Q: How can a small helical binder cover exposed methionine and phenylalanine side chains while also satisfying the polar and charged groups around them? That is the problem at this site on NinB protein from Pseudomonadota.

Target: MLMQNPPAILIQKTPSGLMPYGPHSGPMLDELVMGQVLTSKPRKGRTIPRNAAYWAGLTTAIENAEAWPTTRHLHDDLKRLCGYVDVYHNPLTGRDEVRVQSTAFNRMGESEFAAYFRLAQMRFAQQMGFDPWAMRRAA

Starting 73-residue minibinder: MSEEEREREKISQKAYVKILMRVNRELKEAKTPEEAREVVEKAKREAKSPILESWRPDLERQLRRKEEEIREL

Predicted structure:
Amino acid sequence: MLMQNPPAILIQKTPSGLMPYGPHSGPMLDELVMGQVLTSKPRKGRTIPRNAAYWAGLTTAIENAEAWPTTRHLHDDLKRLCGYVDVYHNPLTGRDEVRVQSTAFNRMGESEFAAYFRLAQMRFAQQMGFDPWAMRRAA
Amino acid sequence: MSEEEREREKISQKAYVKILMRVNRELKEAKTPEEAREVVEKAKREAKSPILESWRPDLERQLRRKEEEIREL
Repeated sequence: MLMQNPPAILIQKTPSGLMPYGPHSGPMLDELVMGQVLTSKPRKGRTIPRNAAYWAGLTTAIENAEAWPTTRHLHDDLKRLCGYVDVYHNPLTGRDEVRVQSTAFNRMGESEFAAYFRLAQMRFAQQMGFDPWAMRRAA
Repeated sequence: MSEEEREREKISQKAYVKILMRVNRELKEAKTPEEAREVVEKAKREAKSPILESWRPDLERQLRRKEEEIREL
């Protein structure tokens, strides 16, 4: 199983300033070069249950529709279908390229992921005629 | 739940999806309300198959909704 992102350095605001949070963030900060500048954004990550539900539905879809080789292929196609892509001109080929936003969902906050998931579910059902995320409740 | 019950559930699930995907495709291709009604009627007959088991109520509900939508055209 591939890790999508390395563990983040967790920081919490305290009366004394921004401090490492949890058992690993202090050691990770100690590994930085003195004077290194970091950027940080206050974010909520995706909830584990919502993310797990999304990927479980992708599994259900590929097992039943037999149209995609893997859940990653379907995930990428859904991102394209939902407009989560970058469009740029590639000077090496002279062509415009459409690339899925490969890192957006690893760093996407809870509310943005919920909006994406809802859109992806709707668009899949419109195109394919069934809703794999609703099938988990049919039993 | 036995292994046999799990395998029947998988077969039922595939049958459910197969019917819905075909109905979706054929409704998009239908050129008249009569053709659309025939697509749904065929699917309603297929939905009576015992293979659908626990998936039948949801399939029948979706087919009734499609039938009502066609009737309103």

A: Every structure and binding outcome here is a prediction, with no measurement behind it. On binder helix 1, Tyr16, Val17, Leu20 and Met21 cover the target's Met128, Phe130 and Met135. Around them, Gln13 hydrogen-bonds to target Asn64, Lys14 forms a salt bridge with target Glu66, and Asn24 hydrogen-bonds to the backbone of target Gln127. Binder helix 3 rests Trp55 against target Met135.

Q: What do the binder swaps Tyr16Phe, Val17Ala and Leu20Ile do?

A: Predicted binding is greatly reduced, and no reliable pose emerges. Alanine probably cannot fill Val17's space between target Asn64, Phe130 and Met135, though the other swaps may contribute.

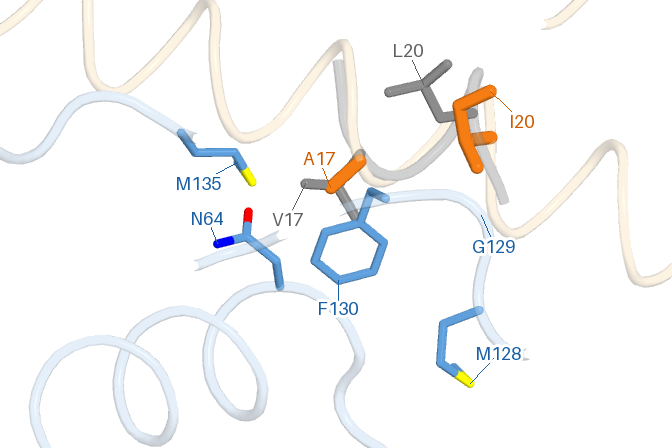
Val17Ala and Leu20Ile near target Phe130 and Met135, with old side chains gray, new ones orange and target residues blue. Here and below, any dashes link polar atoms that lie close in one sampled model; a bond that most other predictions lack is treated as absent in the text.

Q: What about Met21Leu, Asn24Val and Ser54Asp?

A: This candidate scores far below the start, and its placement is uncertain. Valine cannot make Asn24's side-chain hydrogen bond, and branched leucine may fit target Ala65, Met128 and Phe130 less well than flexible methionine.

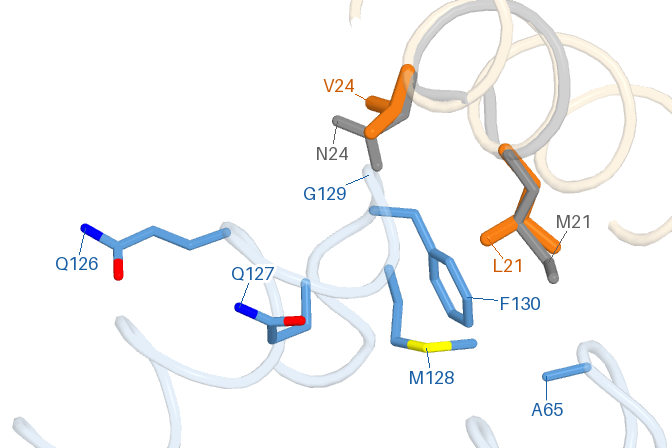
Met21Leu and Asn24Val overlaid on the earlier pose, beside target Gln127, Met128 and Phe130.

Q: And Met21Leu with Leu20Met and Lys28Gln?

A: The predicted effect is strongly negative, again without a dependable pose. Binder positions 20 and 21 stay hydrophobic, so shape may matter around target Phe130. Lys28, which grazes target Gln126 and Gln127, could also play a part.

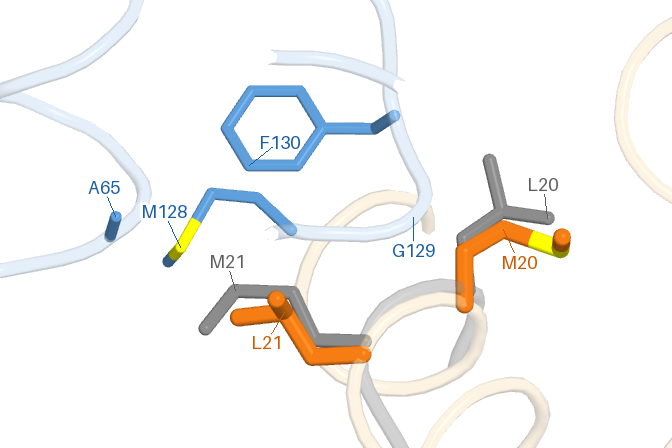
Met21Leu and Leu20Met overlaid on the earlier pose, near target Met128 and Phe130.

Q: How do Ser54Asn and Pro57Ala fare?

A: Predicted binding is improved, making this the running best. Neither position holds a steady target contact before or after, but Lys14 gains a backbone hydrogen bond to target Asn64. Replacing proline may steady helix 3, an indirect effect that the contacts cannot establish.

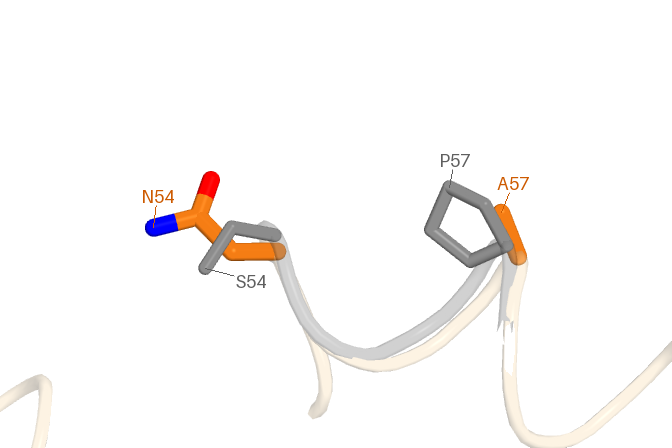
Ser54Asn and Pro57Ala, with no target residue close enough to draw.

Q: From there, what do Glu7Arg and Asn54Ala give?

A: Predicted affinity is much lower, with no trustworthy pose. Neither original residue touches the target steadily, so the contacts leave this unexplained.

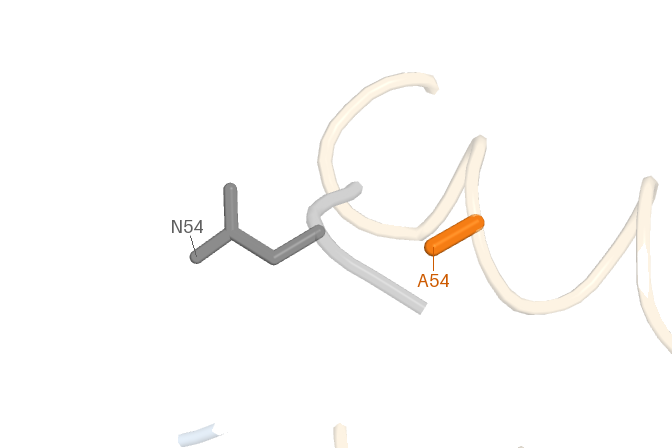
Asn54Ala overlaid on the earlier pose, with no target residue close enough to draw.

Q: What about Asn54Ala with Arg61Glu and Glu72Ala?

A: This set is predicted to stabilize the complex, and all three swaps join Pro57Ala in the running best. Unlike the asparagine, Ala54 lies against target Arg137 and makes a backbone-to-backbone hydrogen bond with target Ala138. Glu9 gains contact with target Arg137, and Trp55 with target Arg136. Binder positions 61 and 72 stay outside the interface. Ala54 is a plausible contributor, but its effect is not isolated.

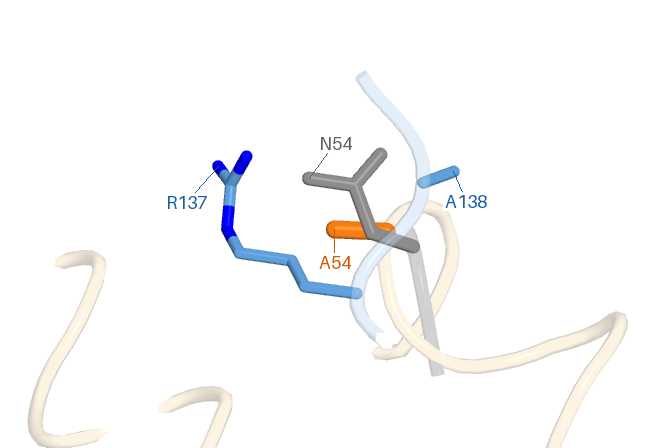
Asn54Ala beside target Arg137 and Ala138.

Q: What happens with Gln13Leu, Lys14Arg and Val17Arg?

A: The candidate scores far below the running best and cannot be placed reliably. Leucine lacks the amide that bonds to target Asn64, and Arg17 would push a bulky charge toward target Phe130 and Met135, probably a poor match.

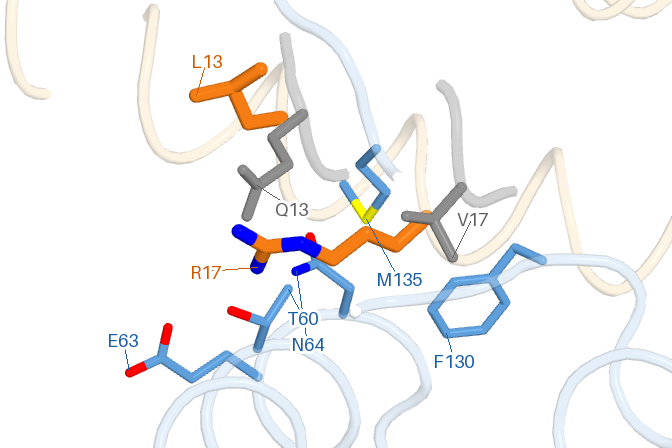
Val17Arg and Gln13Leu overlaid on the earlier pose, near target Asn64, Phe130 and Met135.

Q: And Glu9Arg with Tyr16Phe?

A: Predicted binding is sharply reduced, leaving the pose uncertain. Glu9 forms a salt bridge with target Arg137, so reversing its charge likely brings repulsion. Losing the hydroxyl of Tyr16, which lies against target Met135, may also matter.

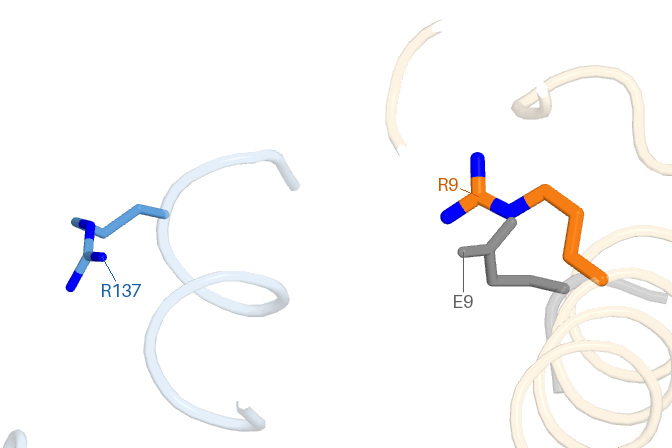
Glu9Arg with target Arg137.

Q: How about Leu20Met, Asn24Ser and Asp58Pro?

A: They are predicted to destabilize the complex severely. Met20 only brushes target Phe130, and the shorter Ser24 loses the bond to target Gln127. Pro58 gives up aspartate's contact with target Arg136 and may distort helix 3, where Ala54 also loses its contacts.

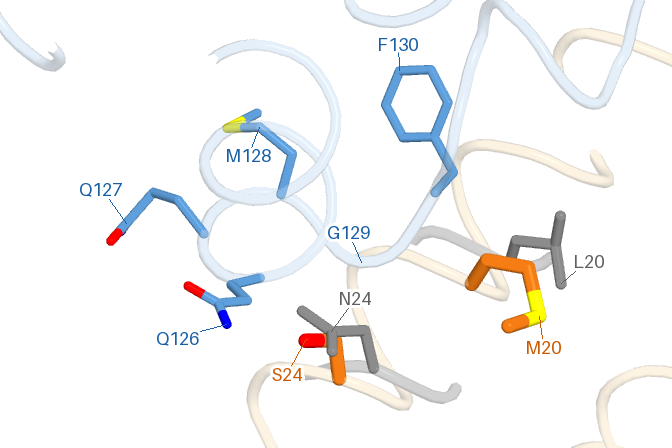
Asn24Ser and Leu20Met near target Gln127, Met128 and Phe130.

Q: What if Asp58Pro comes with Glu9Phe and Lys28Gln?

A: Predicted affinity is far lower. Phe9 trades the salt bridge to target Arg137 for contact with target Ala139, while Gln28 remains peripheral. Binder positions 54 and 58 again disengage, consistent with a cost from the shared proline.

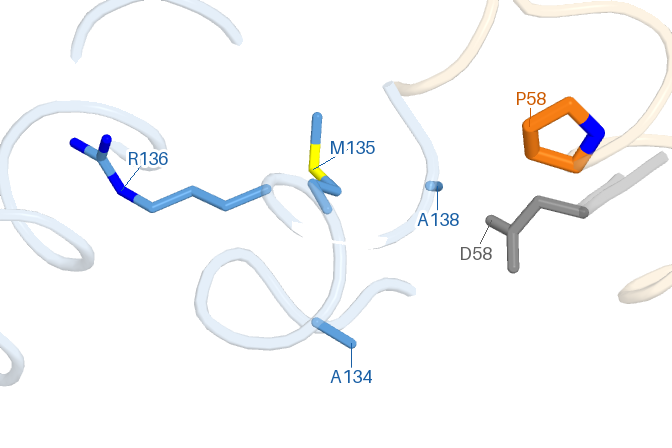
Asp58Pro near target Met135 and Arg136.

Q: What do Gln13Leu and Ala54Asp do?

A: Their predicted effect is strongly negative. Leu13 still touches target Asn64 and Met135 but cannot keep the hydrogen bond. Asp54 exchanges alanine's contacts for a backbone bond to target Arg136, and the binder's Glu9 loses its salt bridge. Packing apparently does not replace these polar links.

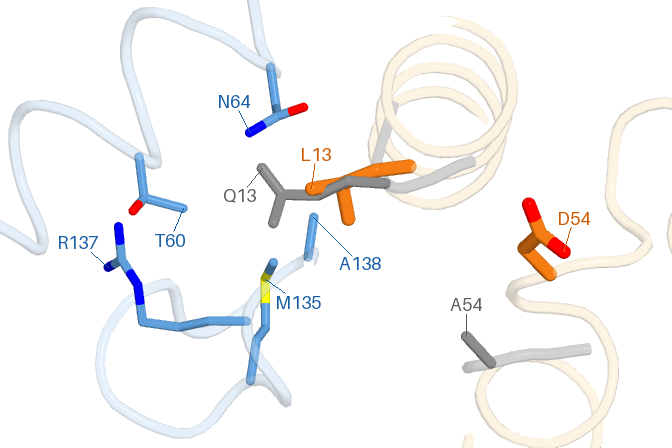
Gln13Leu and Ala54Asp with target Asn64, Met135, Arg137 and Ala138.

Q: And Lys28Asn with Asp58Glu?

A: This pair scores far below the running best. Neither new residue holds a target contact, and the binder's Ala54 contacts and Glu9 salt bridge disappear. Glutamate keeps aspartate's charge, so length may matter beside target Arg136.

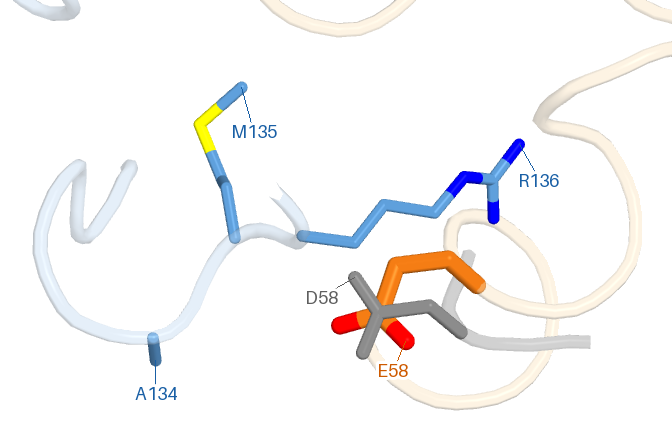
Asp58Glu near target Ala134, Met135 and Arg136.

Q: What about Trp55Tyr, Asp58Glu and Glu69Gln?

A: Predicted binding is greatly reduced. Trp55 spans target Met135, Arg136 and Arg137, whereas the smaller tyrosine keeps only Arg136, adding a hydrogen bond to its backbone. On the binder, Glu58 makes only glancing contact, Glu9 loses its salt bridge, and position 69 stays uninvolved. The lost coverage may outweigh the new bond.

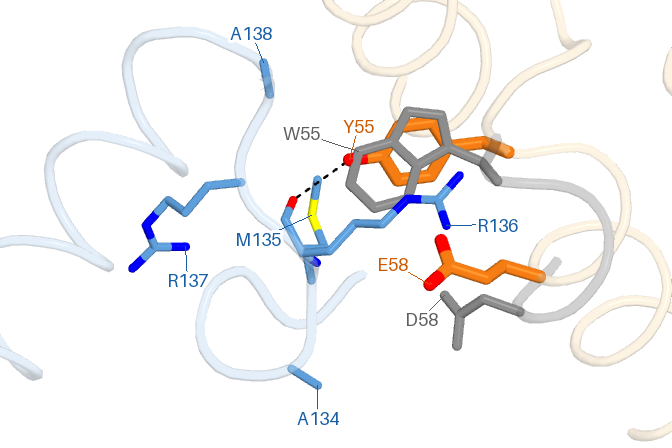
Trp55Tyr and Asp58Glu beside target Met135, Arg136 and Arg137.

Q: And Trp55Tyr with Ala54Pro and Lys66Leu?

A: Predicted affinity is lower, plainly but not drastically. Pro54 makes a backbone bond to target Arg136, Tyr55 bonds to the backbone of target Arg136 and Ala138, and Leu66 makes no steady contact. The new bonds may partly offset losing the binder's broad tryptophan contact, Glu9 salt bridge and Asp58 packing.

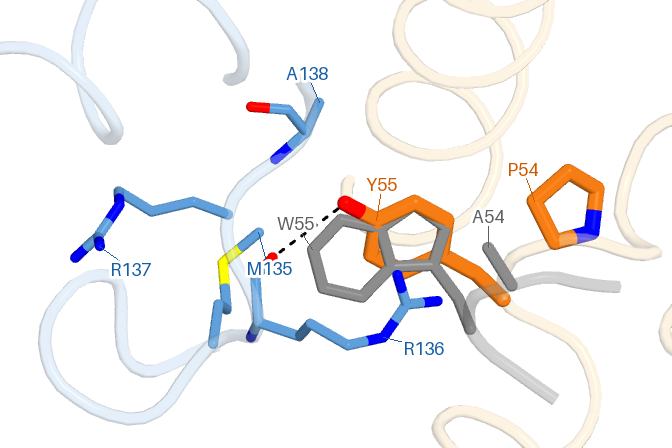
Trp55Tyr and Ala54Pro beside target Met135 through Ala138.

Q: How do Tyr16Arg and Met21Asn fare?

A: They are predicted to destabilize the complex greatly, and no convincing pose remains. Tyr16 covers target Met135, and Met21 covers target Ala65, Met128 and Phe130. Charged or polar replacements probably suit this nonpolar surface poorly.

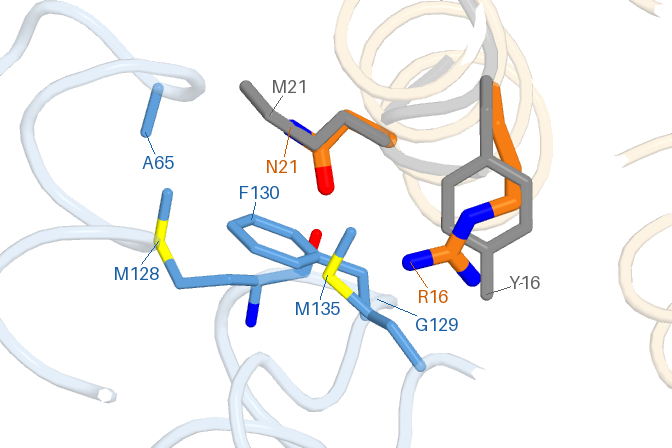
Met21Asn and Tyr16Arg overlaid on the earlier pose, near target Met128, Phe130 and Met135.

Q: What about Lys14Tyr, Leu20Gly and Lys28Phe?

A: The predicted effect is strongly negative, with placement unresolved. Tyrosine cannot form Lys14's salt bridge to target Glu66, while glycine removes the side chain touching target Phe130 and may loosen the helix. The share due to Lys28Phe is unclear.

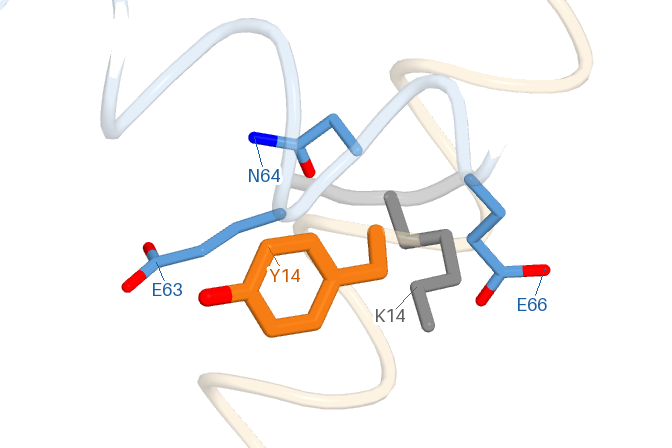
Lys14Tyr overlaid on the earlier pose, near target Glu63, Asn64 and Glu66.

Q: Which candidate is best overall?

A: The one carrying Ser54Ala, Pro57Ala, Arg61Glu and Glu72Ala, which scores far above the start in the predictions.

Its sequence: MSEEEREREKISQKAYVKILMRVNRELKEAKTPEEAREVVEKAKREAKSPILEAWRADLEEQLRRKEEEIRAL

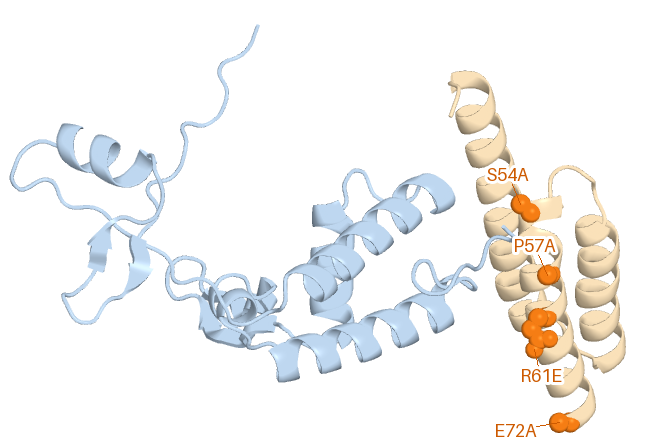
The whole complex, with the target pale blue, the binder pale orange and side chains that differ from the start as orange spheres.

Q: What does this target want from a binder?

A: The predictions favor a closely fitting hydrophobic face of Tyr16, Val17, Leu20 and Met21 over target Met128, Phe130 and Met135. Around it they favor amides at binder positions 13 and 24, Lys14 opposite target Glu66, and Glu9 opposite target Arg137. Against the target's C-terminal loop, they favor a small Ala54, a broad Trp55 and a short, acidic Asp58.

They disfavor candidates that shrink, reshape or add charge to the hydrophobic face, remove its polar partners, or put proline or glutamate at binder position 58. Because the swaps come in groups, each single-position preference remains an inference.